# Reading the interface between a minibinder and GreA

The binder covers a mixed surface on transcription elongation factor GreA from Thioalkalivibrio sulfidiphilus. Strands, loops and short helices form a hydrophobic patch with an acidic edge, and a longer helix runs nearby.

Target sequence: MSKTPLTVAGANKLKAELQKLKSEDRPRVIAAIAEAREHGDLKENAEYHAAREQQGFIEGRIKEIEAKLSNAQIIDVTTLNAGGKVVFGATVDLSDEETGKEVTYQIVGDDEADIKEGKISVNSPIARALIGKEEGDVVTVKAPGGDKDYEIVAVKYI

Starting binder, 64 residues: GSFEEDREIISQFADFVRKAPDMDKDEAVKKFIELYKFMFGKKLSDKVISYLRYYYYYIKKNAQ

This is the structural model for those sequences.
Amino acid sequence: MSKTPLTVAGANKLKAELQKLKSEDRPRVIAAIAEAREHGDLKENAEYHAAREQQGFIEGRIKEIEAKLSNAQIIDVTTLNAGGKVVFGATVDLSDEETGKEVTYQIVGDDEADIKEGKISVNSPIARALIGKEEGDVVTVKAPGGDKDYEIVAVKYI
Amino acid sequence: GSFEEDREIISQFADFVRKAPDMDKDEAVKKFIELYKFMFGKKLSDKVISYLRYYYYYIKKNAQ
Repeated sequence: MSKTPLTVAGANKLKAELQKLKSEDRPRVIAAIAEAREHGDLKENAEYHAAREQQGFIEGRIKEIEAKLSNAQIIDVTTLNAGGKVVFGATVDLSDEETGKEVTYQIVGDDEADIKEGKISVNSPIARALIGKEEGDVVTVKAPGGDKDYEIVAVKYI
Repeated sequence: GSFEEDREIISQFADFVRKAPDMDKDEAVKKFIELYKFMFGKKLSDKVISYLRYYYYYIKKNAQ
């Protein structure tokens, strides 16, 4: 059994969601169930059944987050002595060697990947090509529109 | 994937389409499949791909 890497930011987001689920969502759905019981025949009460379904989703999500946090290796890249190498959590500035166009990606856990924020999964082809490399290295990856060569312009631990 | 995972994929696709308004349905879906593999390391199922094609016009119609 191996632990799954997670950034500090990702861990903090999960912890905040867990707290909200436990302190706000769970009490709210319990109150909704109690209120629905007061409104009539539980057998045919759509309000009651919807609230019970929502309770199941809330309890399931709580268990999922607790399992993810329990199985996580939380990695703070700002405290690593990575020596300029691309590692989990690093932010990498790339230049397309043909066009000169620059892009910035951060390497994150699977559940943290996001197109809009430029967050790439550690298990993605681009991240796998970048891991272990350093500023000045060139990597070739299968990208949208074909194979591309990227030069690593900067490696940042932020 | 799961129902929650499929909703997240549709959300990512909607953001992608909004940022590239010049693409038609077939181009948008093709490029998104490649981008998703590139950034997430995951292949989209045929079922999800069909959902993206179906919802393209609704996403485009409601774009800002």

The target's patch includes Tyr105, Ile115, Ile120, Ile126, Val141 and Pro144, while its longer helix presents Phe57, Arg61 and Glu64. All structures and binding changes here come from a computational model, not from measurement. Each mutant is made from the parent sequence, meaning the best binder so far, and compared with it. Residues belong to the binder unless assigned to the target.

## Phenylalanine 38 to isoleucine

Carrying this mutation, the binder is predicted to be far weaker than the parent sequence. Phe38, on the second helix, rests against target Tyr105, Ile126, Val141, Ala143 and Pro144, whereas the mutant cannot be placed reliably. A shorter, branched side chain probably cannot cover the surface that the ring spans.

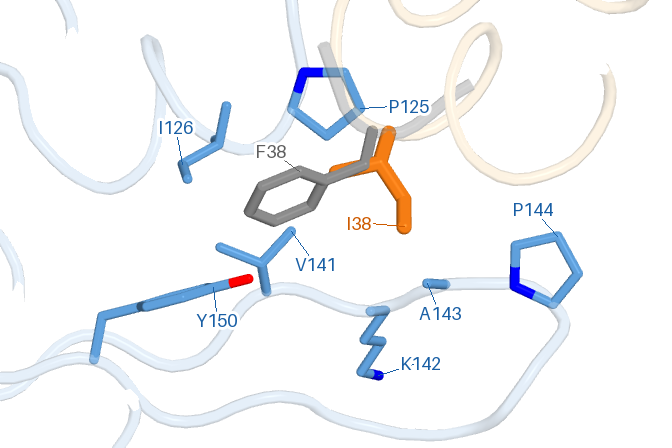
Phenylalanine 38 (old side chain, gray) to isoleucine (new, orange), with target Ile126, Val141 and Pro144 in blue. Each close-up shows one of several predicted models, with close polar atoms joined by dashes; the description keeps to bonds found in a majority of the models.

## Glutamine 12 to glutamate, glutamate 34 to histidine, lysine 37 to tyrosine

In this mutant, predicted recognition of GreA is far poorer. Gln12 and Glu34 originally hydrogen-bond to the target backbone at Ile115 and Gly145, respectively, and Lys37 grazes target Pro125. With no dependable mutant complex, the loss cannot be traced to any one mutation.

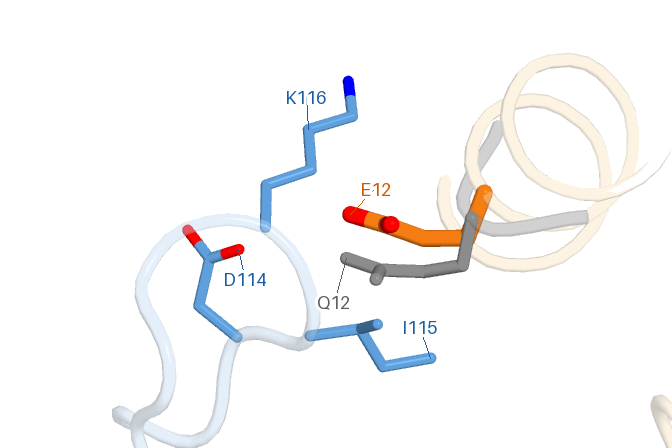
Glutamine 12 to glutamate, beside target Asp114, Ile115 and Lys116.

## Glutamine 12 to leucine, glutamate 34 to asparagine, phenylalanine 38 to tyrosine, methionine 39 to glutamine

This combination is expected to bind far more loosely. In the parent sequence, Met39 lies among target Tyr105, Ile115, Gly118 and Ile120, its backbone bonded to that of target Ser121. The mutant's position is uncertain. Polar groups at 38 and 39 may suit this oily patch poorly, though leucine 12 also gives up side-chain hydrogen bonding.

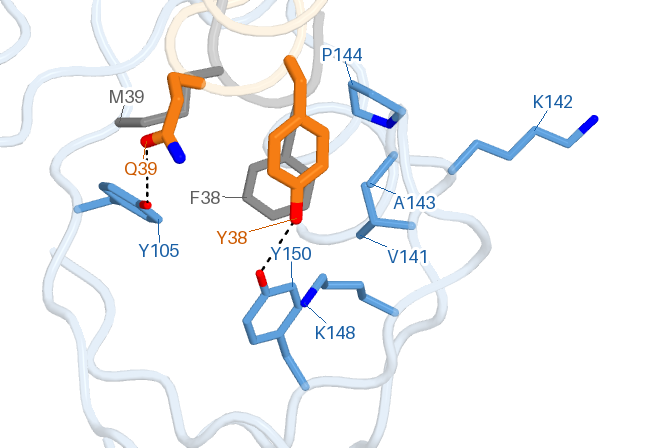
Phenylalanine 38 to tyrosine and methionine 39 to glutamine, with target Tyr105, Val141 and Pro144.

## Phenylalanine 32 to methionine, leucine 35 to phenylalanine, phenylalanine 38 to lysine

These mutations render the modelled binder far less sticky toward GreA. Phe32 and Leu35 originally cover target Ile115, with Leu35 also reaching target Pro144. No trustworthy arrangement emerges afterward. Burying a charge at 38 is plausibly costly, but its effect is not isolated.

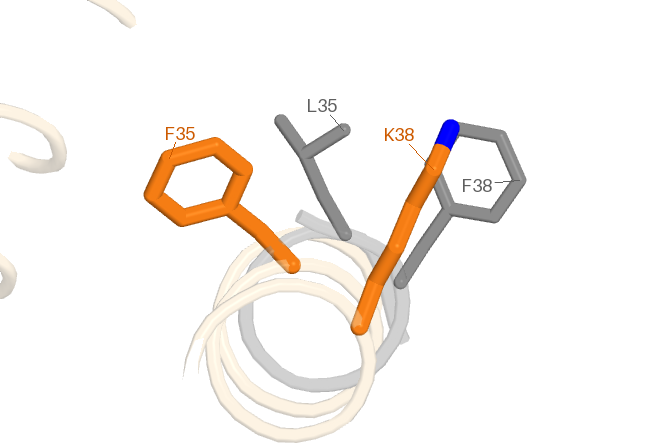
Phenylalanine 38 to lysine and leucine 35 to phenylalanine, with the old binder overlaid on the new pose and no target residue nearby.

## Glutamine 12 to glutamate, aspartate 22 to glycine, glutamate 34 to lysine, lysine 37 to leucine

After these mutations, the binder is predicted to hold on far more loosely. The hydrogen-bonding Gln12 and Glu34 are both replaced, while Asp22 sits in a loop without lasting target contact. The new complex is too uncertain to reveal a cause.

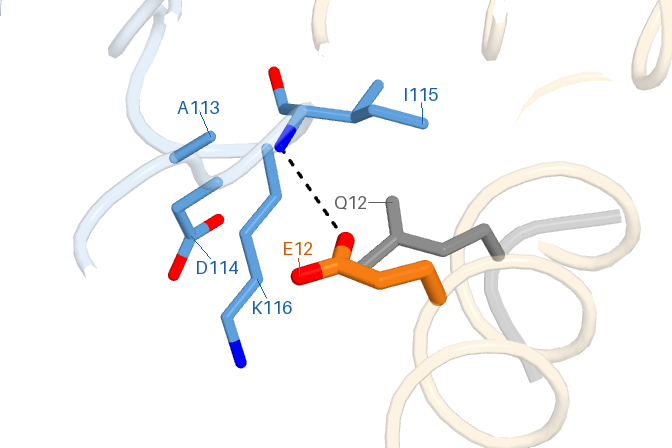
Glutamine 12 to glutamate, near target Ala113, Ile115 and Lys116.

## Aspartate 6 to alanine, glutamine 12 to glutamate, glutamate 34 to lysine, phenylalanine 40 to isoleucine

Carrying this set, the binder is computed to be about as strong as the parent sequence. Glu12 bonds to the backbone of target Ile115 and Lys116 but approaches the like-charged target Asp114. Lys34 loses the bond to target Gly145, Asp15 gains a salt bridge with target Lys116, and Ile40 takes over the ring's contacts with target Ala113 and Ile115. Gains and losses may cancel, and the starting sequence stays.

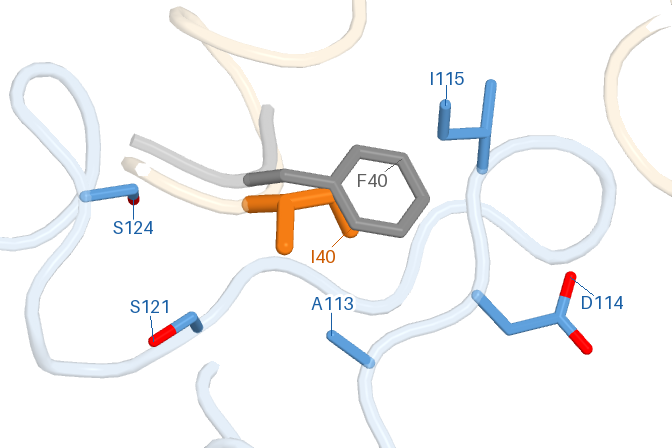
Phenylalanine 40 to isoleucine, with target Ala113 and Ile115.

## Glutamate 4 to tyrosine, lysine 37 to tyrosine, phenylalanine 40 to isoleucine

In this mutant, predicted recognition is greatly improved, and it becomes the parent sequence. Glu4, on the first helix, sits near the like-charged target Glu64. Tyr4 instead lies against target Phe57 and Arg61 and bonds to the former's backbone. Tyr37 settles onto target Pro125, which lysine only brushes, and Ile40 keeps the existing partners. Relief of repulsion and ring packing against proline may both contribute.

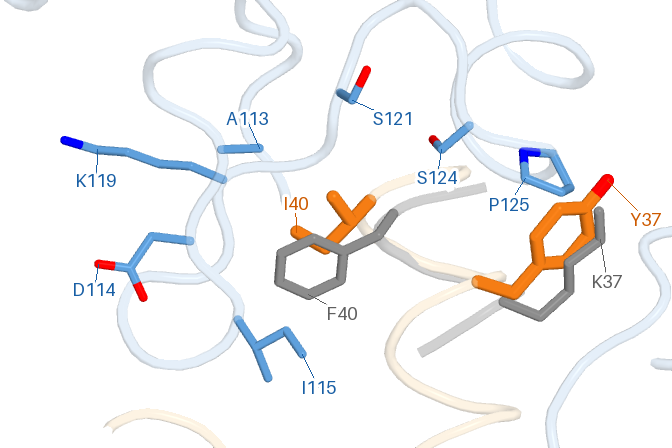
Phenylalanine 40 to isoleucine and lysine 37 to tyrosine, with target Ala113, Ile115 and Pro125.

## Tyrosine 4 to serine, aspartate 15 to serine, glutamate 34 to lysine

This mutant is essentially indistinguishable from the parent sequence in predicted binding and is not kept. Ser4 trades the ring's contacts for a hydrogen bond to target Glu64, while Ser15 and Lys34 still meet target Lys116 and Pro144, respectively. An aromatic ring therefore seems optional at position 4.

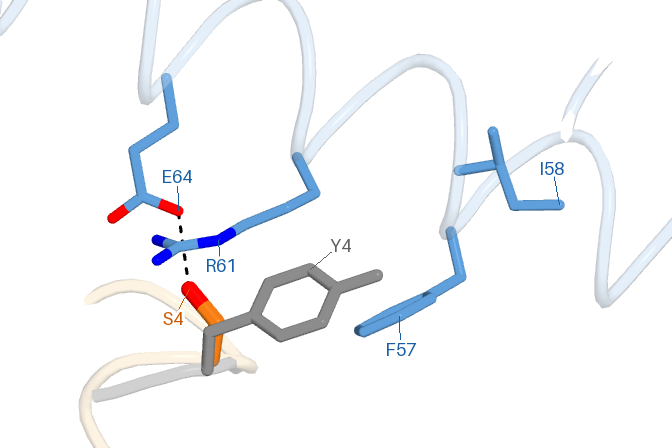
Tyrosine 4 to serine, with target Phe57, Arg61 and Glu64.

## Glutamine 12 to methionine, tyrosine 37 to glutamate, phenylalanine 38 to isoleucine, isoleucine 40 to phenylalanine

Together these mutations make the binder far less sticky in the model. They remove the hydrogen-bonding amide at 12 and the rings facing target Pro125 and Ile126, leaving no credible docking arrangement. Isoleucine 38, already damaging alone, may be explanation enough.

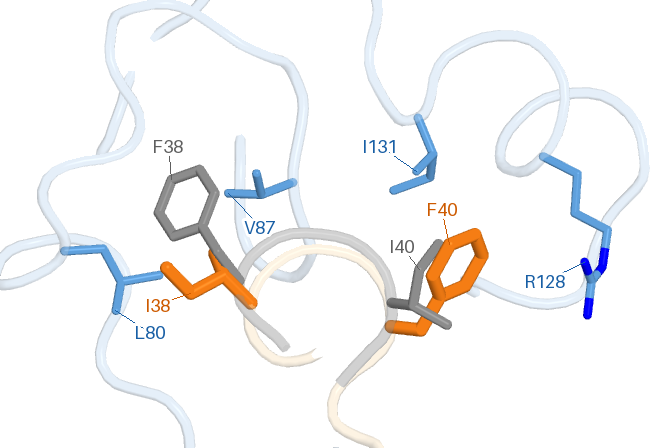
Phenylalanine 38 to isoleucine and isoleucine 40 to phenylalanine, with the old binder overlaid on the new pose near target Leu80, Val87, Arg128 and Ile131.

## Glutamate 8 to lysine

After this mutation, the binder is expected to hold on slightly more tightly, and Lys8 is carried forward. Glu8 has no stable partner, whereas lysine reaches from the first helix to bond with the backbone of target Ala113. A positive charge probably suits this acidic target loop, although Glu5 now approaches the like-charged target Glu64.

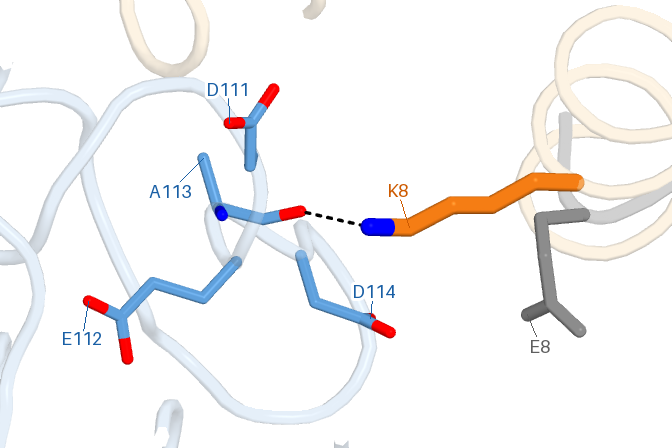
Glutamate 8 to lysine, with target Asp111, Glu112, Ala113 and Asp114.

## Serine 2 to asparagine, aspartate 6 to tyrosine, aspartate 24 to asparagine

Carrying these mutations, the binder has about the same predicted strength, so the parent sequence stands. Asn2 hydrogen-bonds to target Glu64, which Ser2 only skims, and positions 6 and 24 remain unengaged. A bond so near the chain's end may gain little over bonding to water.

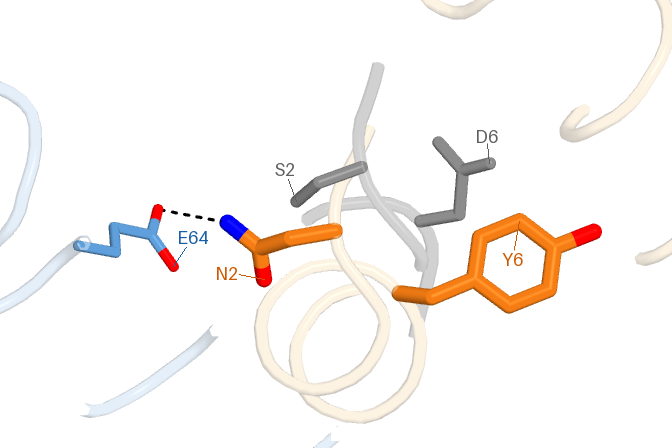
Serine 2 to asparagine and aspartate 6 to tyrosine, with target Glu64.

## Aspartate 22 to glycine, lysine 30 to arginine, lysine 43 to glutamate, asparagine 62 to glutamate

In this mutant, computed recognition roughly equals that of the parent sequence, which is retained. None of these positions consistently touches GreA before or after, which probably explains why even a charge reversal is tolerated.

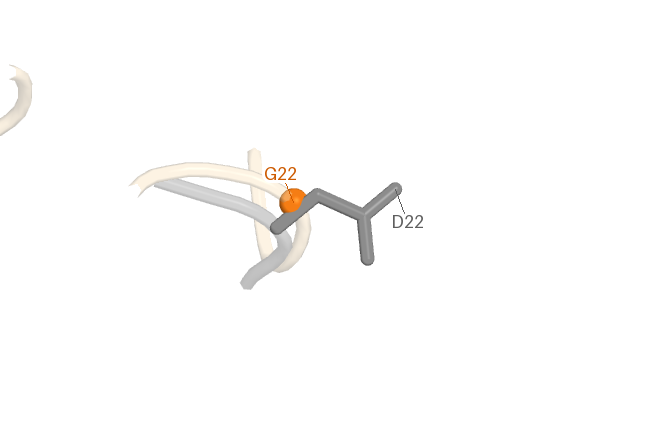
Aspartate 22 to glycine, with no target residue close enough to draw.

## Tyrosine 4 to glutamate, glutamine 12 to methionine, tyrosine 37 to glutamate, isoleucine 40 to phenylalanine

This set is predicted to bind far more loosely. Position 4 leaves target Arg61 and brings a negative charge near target Glu17. Met12 touches target Ile115 without the former hydrogen bond, and Glu37 scarcely reaches target Pro125. Phe40 keeps its partners, but Lys8 and Ser11 lose their bonds to the target. The penalty is plausibly shared.

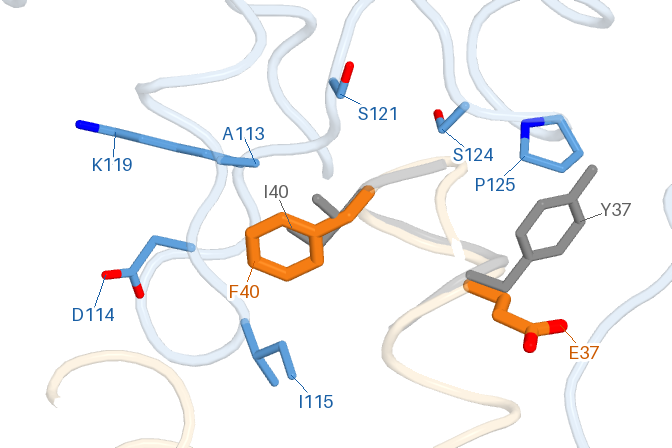
Isoleucine 40 to phenylalanine and tyrosine 37 to glutamate, with target Ala113, Ile115 and Pro125.

## Glutamate 34 to lysine

This mutation leaves the modelled binder about as sticky as before and is not adopted. Either side chain leans on target Pro144, suggesting that the contact depends on the hydrocarbon stem more than on the charged tip.

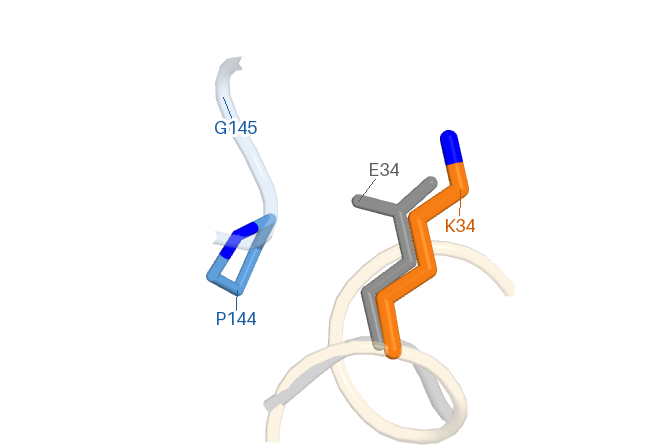
Glutamate 34 to lysine, beside target Pro144 and Gly145.

## Phenylalanine 38 to tryptophan, methionine 39 to tryptophan, lysine 42 to threonine

After these mutations, the predicted hold on GreA is far looser. Phe38 and Met39 fill the hydrophobic patch in the parent sequence, while Lys42 just grazes target Asp110. The mutant finds no well-defined position, perhaps because adjacent tryptophans are too bulky.

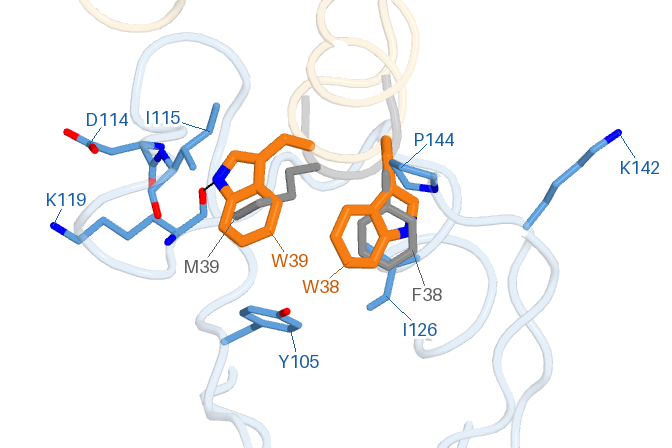
Methionine 39 and phenylalanine 38 each to tryptophan, with target Tyr105, Ile115, Ile126 and Pro144.

## Tyrosine 4 to alanine, lysine 8 to asparagine, glutamine 12 to valine, methionine 39 to tyrosine

Carrying this group, the binder is predicted to be weaker than the parent sequence. Ala4 loses contact with target Arg61, and Asn8 and Val12 lack their predecessors' bonds to the target backbone. Tyr39 stays in the patch, preserves the backbone pairing with target Ser121 and bonds to target Tyr105. The loss may thus arise in the first helix, though Phe32 also parts from target Ile115.

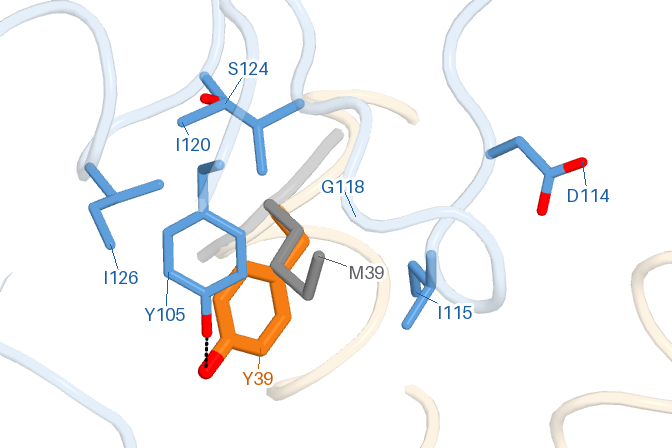
Methionine 39 to tyrosine, among target Tyr105, Ile115, Ile120 and Ile126.

## Lysine 8 to leucine, aspartate 15 to tyrosine, isoleucine 40 to asparagine

In this mutant, modelled recognition is poorer. Leu8 forfeits the bond to target Ala113, and Asn40 makes only glancing contacts where isoleucine nestles against target Ala113 and Ile115. Tyr15 still meets target Lys116, so positions 8 and 40 are the likelier causes.

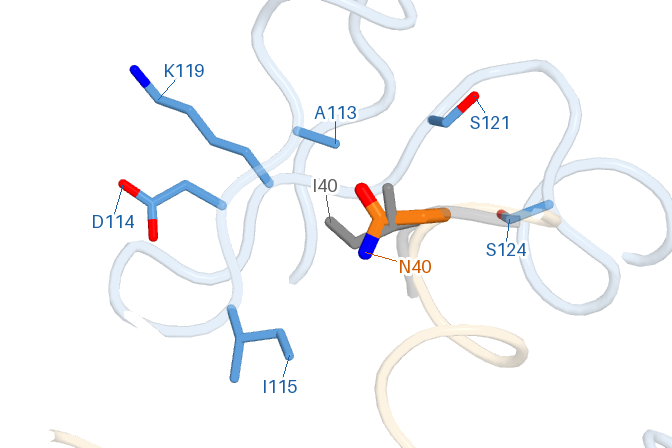
Isoleucine 40 to asparagine, with target Ala113, Ile115, Ser121 and Ser124.

## Phenylalanine 3 to proline, alanine 20 to asparagine, aspartate 24 to asparagine, glutamate 34 to lysine

This combination is expected to bind slightly more tightly and is kept. Pro3 and Lys34 retain contact with target Phe57 and Pro144, respectively, and neither asparagine engages GreA. Elsewhere, Arg7 gains contact with target Phe57, and Glu5 moves away from target Glu64. These shifts may help, but the mutated residues' own contacts do not explain the gain.

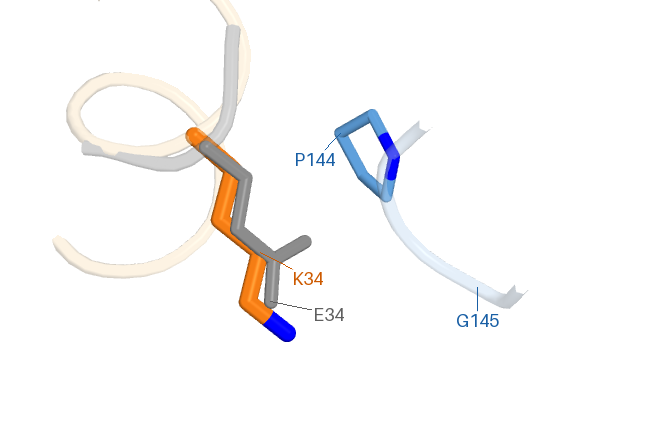
Glutamate 34 to lysine, with target Pro144 and Gly145.

## What GreA wants from a binder

The best design overall: GSPYEDRKIISQFADFVRKNPDMNKDEAVKKFIKLYYFMIGKKLSDKVISYLRYYYYYIKKNAQ

It differs from the start by Pro3, Tyr4, Lys8, Asn20, Asn24, Lys34, Tyr37 and Ile40. Its interface is confidently modelled, and its predicted binding is far stronger.

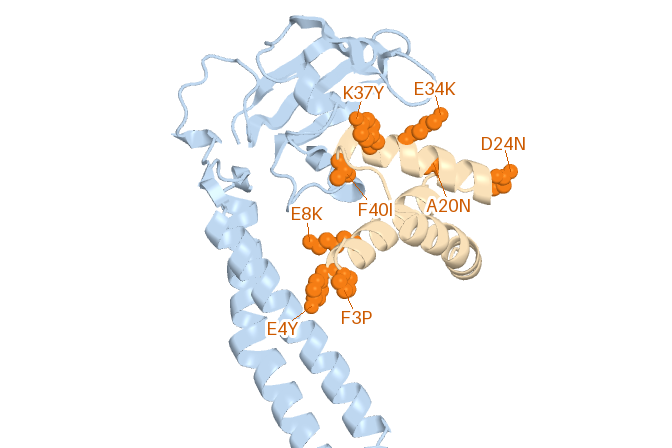
The final complex, with the target pale blue, the binder pale orange and the side chains that differ from the start as orange spheres.

The predictions favor a closely fitted hydrophobic face on the second helix. The clearest preference is for phenylalanine at 38, against target Ile126, Val141 and Ala143. Met39 fills the adjoining patch and pairs its backbone with target Ser121, while Phe32, Leu35, Tyr36 and a nonpolar residue at 40 surround target Ile115. Tyrosine at 37 covers target Pro125, though its contribution is never isolated.

On the first helix, the predictions favor an uncharged residue at 4 and a side chain at 12 that can hydrogen-bond to the target backbone. Lysine at 8 helps slightly, although its bond to target Ala113 is absent from the final model. Position 34 accepts either charge.

The mutation most clearly to avoid is phenylalanine 38 to isoleucine. Combined mutants also argue, less directly, against charged or small polar side chains at 38 to 40, paired tryptophans at 38 and 39, and glutamate at 4 or 37.